The target is a STAS domain-containing protein from Nocardia.

Target sequence: MQGPRRKGLDGMGQQWSGFEIATEARDTAVVVTAAGEVDMVTAVRLREALDAAQRTSGIPTVLDLSRIDFFDSSGLEVLVDLHHRARLRVVASAAVRRPLGVTGLDRVLDVYDDLAAALAG

Starting nanobody, numbered sequentially along the chain: EVQLVESGGGVVQPGGSLRLSCVASRISSSISIIAWYRQTPGNQRDWLATITSGGRAAYADSVKGRFTVSRDNAKNTVYLQMNSLRPEDTALYYCRDIISLYWGQGTLVTVSS

Predicted starting complex, target first:
Amino acid sequence: MQGPRRKGLDGMGQQWSGFEIATEARDTAVVVTAAGEVDMVTAVRLREALDAAQRTSGIPTVLDLSRIDFFDSSGLEVLVDLHHRARLRVVASAAVRRPLGVTGLDRVLDVYDDLAAALAG
Amino acid sequence: EVQLVESGGGVVQPGGSLRLSCVASRISSSISIIAWYRQTPGNQRDWLATITSGGRAAYADSVKGRFTVSRDNAKNTVYLQMNSLRPEDTALYYCRDIISLYWGQGTLVTVSS
Repeated sequence: MQGPRRKGLDGMGQQWSGFEIATEARDTAVVVTAAGEVDMVTAVRLREALDAAQRTSGIPTVLDLSRIDFFDSSGLEVLVDLHHRARLRVVASAAVRRPLGVTGLDRVLDVYDDLAAALAG
Repeated sequence: EVQLVESGGGVVQPGGSLRLSCVASRISSSISIIAWYRQTPGNQRDWLATITSGGRAAYADSVKGRFTVSRDNAKNTVYLQMNSLRPEDTALYYCRDIISLYWGQGTLVTVSS
């Protein structure tokens, strides 16, 4: 019925509503990449991916949200919770930066302009 | 359902100090990330400072160096210490849990010249 599911490891997420999420382990970081919209429904998937990535001991987690077009309070809650547990480096699109800026969270989270900067940390 | 209550406002002279408190109204609730805002009549609420559960703080440029946010987790309370107050600091001050989008009633600070 289904071939191997590429969920959680590459750009072929479990998305049927335009939301994609993938996880890639690199030598110096675990990179979680998300695209589309983060809302009350999809934030669950984002939280699950980040929770799993943070269990990889000894290396940082980088969250790449540069392809996110919509990001609401559900997304903010995920970032706050996961950053509180362990440092989270975030690459943010304009749609993500705006709510971070309004709430001041861009000053307490480690936010980067692009993935190269986040990886250099 | 975290309800937050602001207190500690009052009338002070320029150069004076006040300490505001932000406390959960229900003891069973924990305070997480708390942001402080203020509002003058006819304007949107302006962000001032945010403190994380771990105590990391950030400040708006307009208050950096004069205001300090801190927390006492044993009392489930966040404080805003306001020093070197100026007439333009006169406003209604609010705190809110960043996860909860509800506003409290606020506490009024008046800095009279």

Nothing here has been assayed: the structures and all effects on binding are a model's predictions.

## Trial 1: Two aromatic rings

What happens when the binder takes Ile33→Trp in CDR1 and Arg96→Tyr in CDR3? The pair is disfavored by the calculation, so the starting design remains the reference, the best design so far. Neither version can be placed reliably on the target, which leaves no contacts to explain the result.

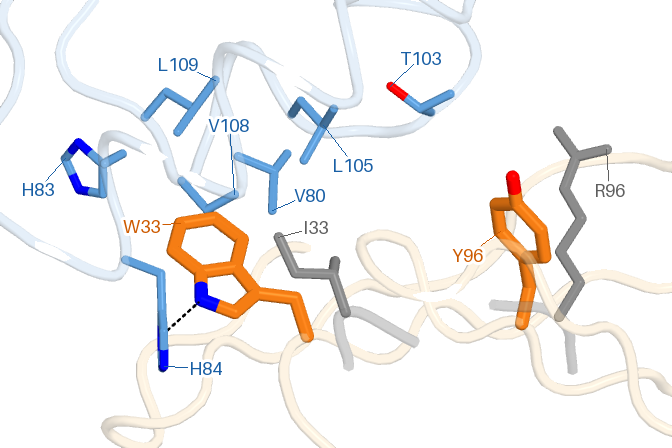
Ile33→Trp and Arg96→Tyr, with old side chains in gray, new ones in orange, and target residues including Val80, His84 and Leu105 in blue. These views use one predicted model apiece and draw its polar contacts as dashes; the discussion ignores those that don't recur across predictions.

## Trial 2: Positions 52 and 101

How do Thr52→Asn in CDR2 and Leu101→Gly in CDR3 fare? They are expected to hurt, and the reference stays. The binder's placement is still too uncertain to suggest why.

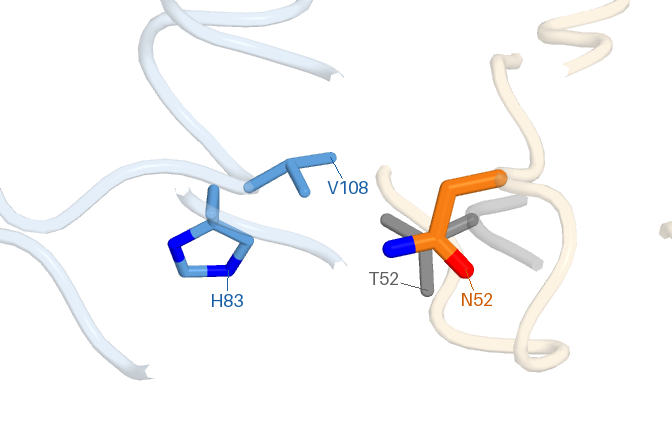
Thr52→Asn, shown with target His83 and Val108.

## Trial 3: An acid in CDR3

What does Leu101→Asp do alone? Its predicted effect is positive, and this variant becomes the reference. The binder now has a credible position on the target, although its Asp101 makes no consistent contact. Any benefit is probably indirect: a charged side chain may suit an exposed spot better than a greasy one.

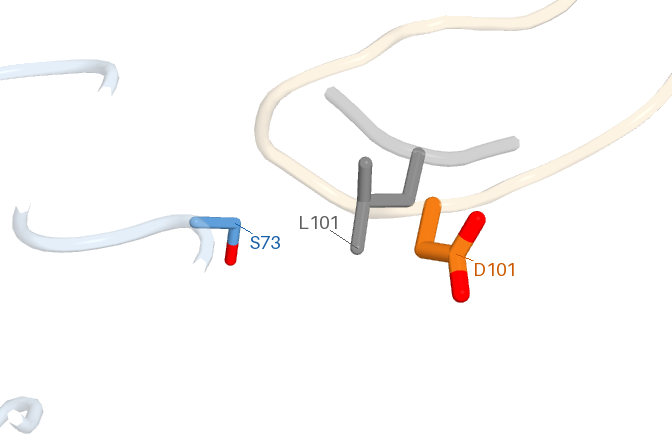
Leu101→Asp, shown with target Ser73.

## Trial 4: A hydroxyl at 98

Does Ile98→Thr in CDR3 make a difference? It is predicted to be about neutral and is not kept. Isoleucine rests against target Thr103, and the similarly branched threonine adds target Leu76 as the binder shifts. Elsewhere, binder Ile33 trades target Val80 for Leu76 and Glu77, while contacts with target Arg107 and Val108 are lost. The gains and losses may simply cancel.

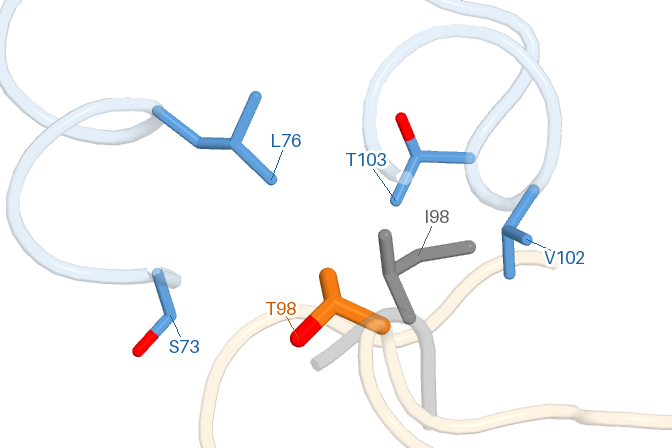
Ile98→Thr beside target Leu76 and Thr103, with the old binder overlaid on the new pose.

## Trial 5: Larger side chains in CDR2

What comes of Gly54→Arg with Ala58→Ile? The calculation strongly disfavors them, and both are dropped. In the reference, binder Gly54 grazes target His84 and binder Ala58 sits against target Arg107. The variant has no dependable placement. Added bulk might crowd the interface, but either substitution could be responsible.

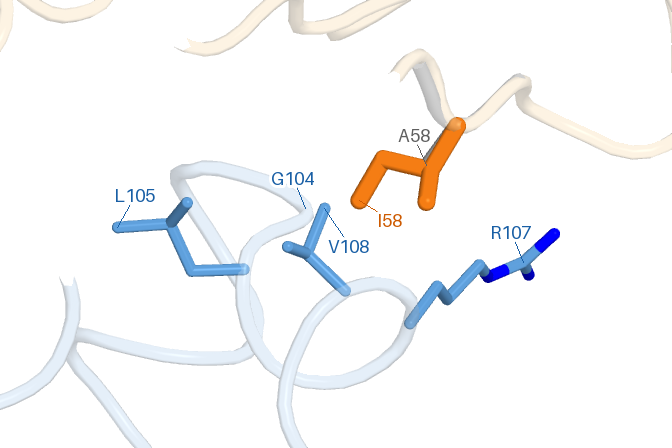
Ala58→Ile, overlaid on the earlier design's pose, with target Gly104, Leu105, Arg107 and Val108.

## Trial 6: Positions 33 and 56

How does the design respond to Ile33→Thr in CDR1 and Arg56→Leu in CDR2? It is expected to be a stronger binder and becomes the reference. Binder Leu56 keeps arginine's contact with target Val108 and adds His84. Binder Thr33 only brushes target Val80 and Leu105, whereas isoleucine lay against Val80. Leucine's nonpolar surface is a plausible source of the gain, though the trial does not isolate it.

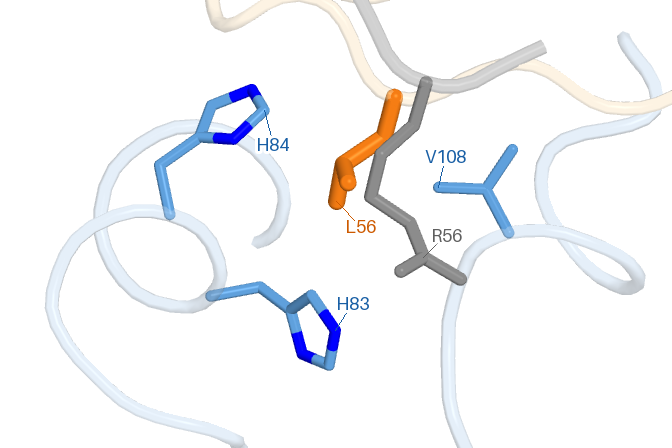
Arg56→Leu among target His83, His84 and Val108.

## Trial 7: Valine and lysine

What about Leu56→Val in CDR2 with Ile99→Lys in CDR3? Predicted binding is essentially unchanged, so the reference stands. Valine keeps target His84 and exchanges Val108 for Val80. Lysine merely skims target Ser73, giving up isoleucine's backbone hydrogen bond there and its packing against target Leu76 and Glu77. New hydrogen bonds from binder Thr33 and Ser53 to target Glu77 may compensate.

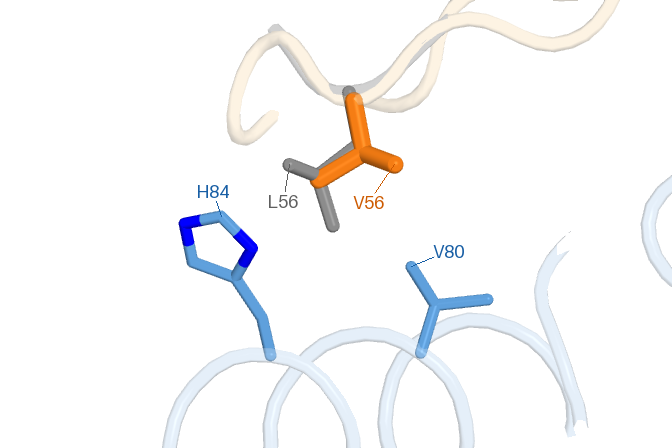
Leu56→Val beside target Val80 and His84, with the old binder overlaid on the new pose.

## Trial 8: Valine and phenylalanine

Where do Ala57→Val in CDR2 and Ile99→Phe in CDR3 lead? They are favored by the calculation and join the reference. Binder position 57 stays at the fringe of target Val108. Binder Phe99 retains the backbone hydrogen bond to target Ser73 and the contacts with Leu76 and Glu77, and also reaches Val80. Its broad ring may help by covering more nonpolar helix surface, although valine could contribute too.

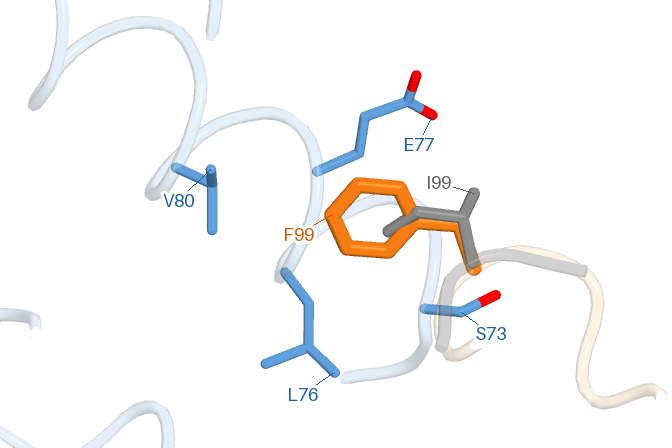
Ile99→Phe with target Ser73, Leu76, Glu77 and Val80.

## Trial 9: Across CDR1 and CDR2

What follows from combining Ile31→Ser and Thr33→Phe in CDR1 with Gly54→Arg in CDR2? The set is predicted to be beneficial and becomes the reference. Binder position 31 has no lasting contact before or after. Where threonine only grazed target Val80, phenylalanine lies against Ser73, Leu76, Glu77 and Leu105. Arginine replaces glycine's faint touch on target His84 with a salt bridge to Asp81.

The binder also shifts, losing hydrogen bonds from its Tyr37, Trp47 and Thr52 and gaining one from its Ser53 to target Glu77. Both ring burial and charge pairing could contribute. Since trial 5 also included Gly54→Arg, that result probably reflects Ala58→Ile or the different surrounding sequence.

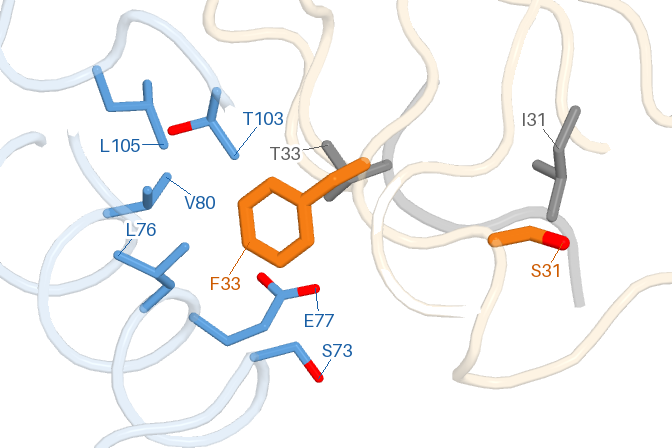
Thr33→Phe and Ile31→Ser with target Ser73, Leu76, Glu77 and Leu105, the old binder overlaid on the new pose.

## Trial 10: Two arginines

What if the binder carries Arg54→Met in CDR2 and Arg96→Lys in CDR3? The predicted effect is strongly negative, and neither is kept. Methionine settles against target Glu77 with a backbone hydrogen bond but, being uncharged, cannot replace the salt bridge to target Asp81. Lysine loses a marginal contact with target Val102. The missing bridge seems the likelier cause.

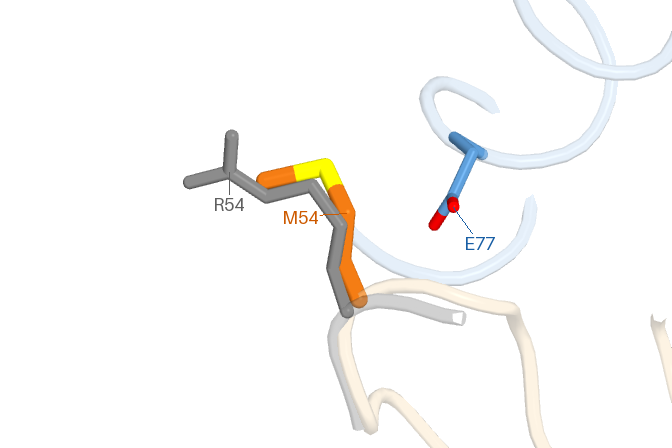
Arg54→Met beside target Glu77, with the old binder overlaid on the new pose.

## Trial 11: Positions 59 and 99

How do Tyr59→Leu in CDR2 and Phe99→Ser in CDR3 play out? This variant is expected to be a much weaker binder and is set aside. Binder position 59 just moves its light touch from target Arg107 to Val108. In the reference, binder Phe99 covers target Ser73, Leu76, Pro99 and Thr103, and small, polar serine holds none of them. The binder shifts and its Phe33, Trp47 and Thr50 lose contacts too, suggesting that the ring helps anchor this arrangement.

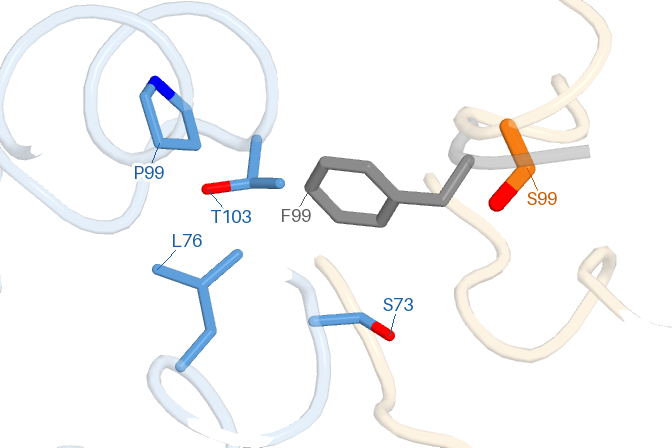
Phe99→Ser with target Ser73, Leu76, Pro99 and Thr103.

## Trial 12: Two positive charges and a ring

What is the effect of Ser32→Arg in CDR1 with Leu56→Lys and Tyr59→Phe in CDR2? They are predicted to be highly deleterious, so the reference holds. Binder positions 32 and 59 have glancing contacts at most, before and after. Binder Leu56, however, nestles among target Val80, His84, Leu105 and Val108, and lysine leaves that patch for a salt bridge with Asp81 as the binder moves. A charge pair may be poor compensation for that largely nonpolar packing.

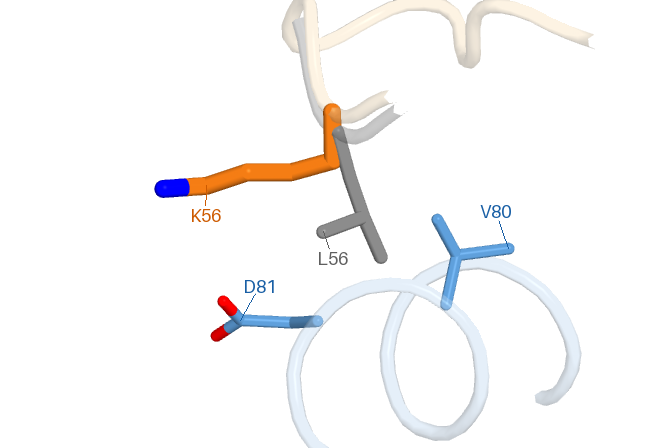
Leu56→Lys beside target Val80 and Asp81, with the old binder overlaid on the new pose.

## Trial 13: Positions 32, 33 and 54

What do Ser32→Leu, Phe33→Thr and Arg54→Ile do together? They are expected to hurt badly and are discarded. Leucine loses serine's slight contact with target Glu77. Threonine swaps the ring's broad packing for a brush with target Val80, and isoleucine rests on target His84 without a bridge to Asp81. The shifted binder regains hydrogen bonds from its Tyr37 and Trp47 to the target backbone, apparently too little to offset these losses.

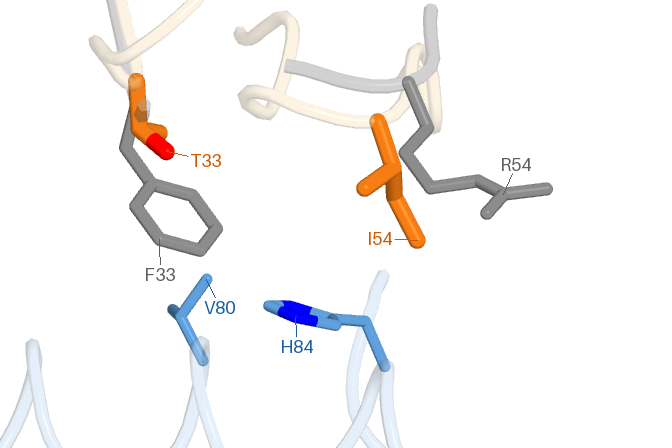
Phe33→Thr and Arg54→Ile with target Val80 and His84, the old binder overlaid on the new pose.

## Trial 14: Positions 33, 57 and 59

How does the calculation treat Phe33→Tyr, Val57→Ile and Tyr59→Arg? It disfavors them, leaving the reference in place. Binder positions 57 and 59 still only skim target Val108 and Arg107, respectively. Binder Tyr33 gains a hydrogen bond to target Glu77 and a contact with Thr103, but loses Ser73 and Leu105. Its hydroxyl may disturb the ring's fit, though the other substitutions cannot be ruled out.

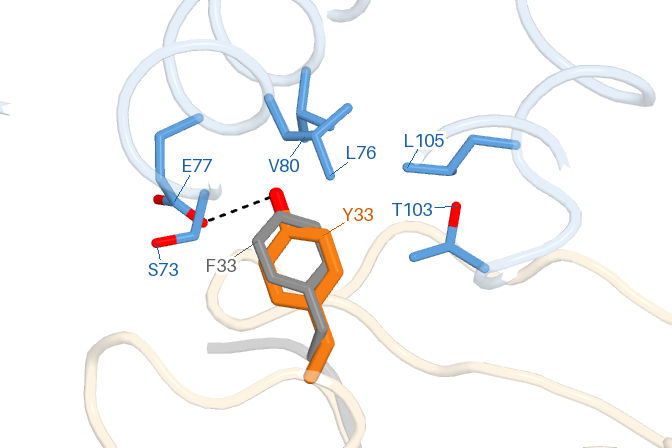
Phe33→Tyr with target Ser73, Leu76, Glu77, Thr103 and Leu105.

## Trial 15: Lysine and serine

What results from Ser32→Lys in CDR1 and Ala58→Ser in CDR2? The predicted effect is sharply negative, and the reference is retained. Binder Ser32 originally grazes target Glu77, and binder Ala58 tucks against target Gly104 and Leu105; the variant cannot be placed with confidence. A hydroxyl may suit alanine's niche poorly, but every trial altering binder Ser32 also fares badly, so the cause remains open.

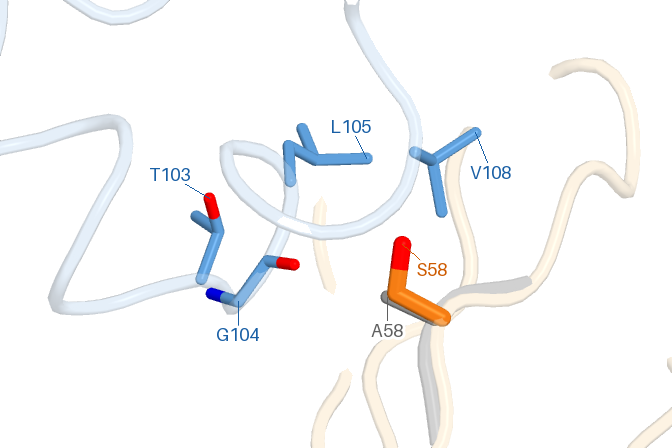
Ala58→Ser, overlaid on the earlier design's pose, with target Thr103, Gly104, Leu105 and Val108.

## Trial 16: Along CDR2

What happens with Ser53→Asp, Arg54→Lys and Leu56→Gln? The variant is expected to be a far weaker binder and is not adopted. As the binder shifts, its position 53 hydrogen bonds to target His84 instead of Glu77, perhaps because the two acids repel. Lysine also lies against target His84, so the Asp81 bridge is lost despite the retained charge. Polar glutamine keeps only a trace of leucine's packing, at target Val108. Any of these changes could contribute.

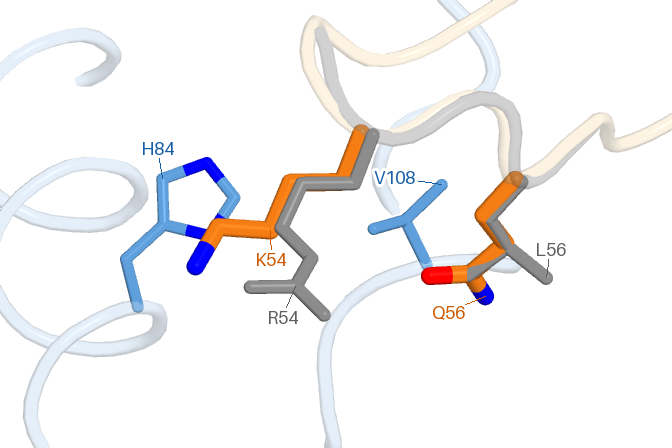
Leu56→Gln and Arg54→Lys with target His84 and Val108, the old binder overlaid on the new pose.

## What the predictions favor

The best design overall comes from trial 9. It has a confidently modelled interface and is expected to be a much stronger binder than the start, from which it differs by Ile31→Ser, Ile33→Phe, Gly54→Arg, Arg56→Leu, Ala57→Val, Ile99→Phe and Leu101→Asp.

Final sequence: EVQLVESGGGVVQPGGSLRLSCVASRISSSSSFIAWYRQTPGNQRDWLATITSRGLVAYADSVKGRFTVSRDNAKNTVYLQMNSLRPEDTALYYCRDIFSDYWGQGTLVTVSS

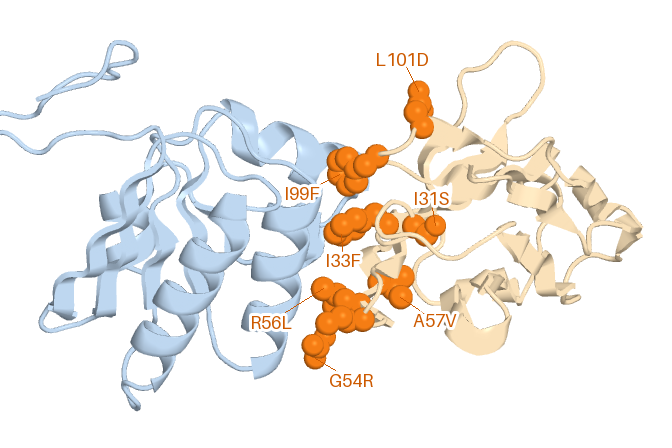
The final complex, with the target in pale blue, the binder in pale orange and side chains that differ from the start as orange spheres.

The predictions favor a nonpolar center, with phenylalanines at binder positions 33 and 99 around target Leu76, and leucine at binder position 56 against target Val80, His84, Leu105 and Val108. Small Ala58 and framework Trp47 on the binder cover the area around target Gly104, while binder Thr52 meets target Val80 and Leu105, and binder Ile98 meets target Thr103.

Polar partners surround this center. Binder Arg54 pairs with target Asp81, and binder Asp61 with target Arg107. Binder Ser53 and Thr50 hydrogen bond to target Glu77 and the Thr103 backbone, respectively. Binder Asp101 is the only substitution favored on its own, despite lacking a stable contact.

Most other substitutions come in groups, so the cautions are inferences. In this arrangement, the predictions argue against small or polar replacements for either binder phenylalanine, polar or charged residues at position 56, giving up Arg54, and altering Ser32 or Ala58. They favor keeping the nonpolar packing intact over trading it for a new hydrogen bond or salt bridge.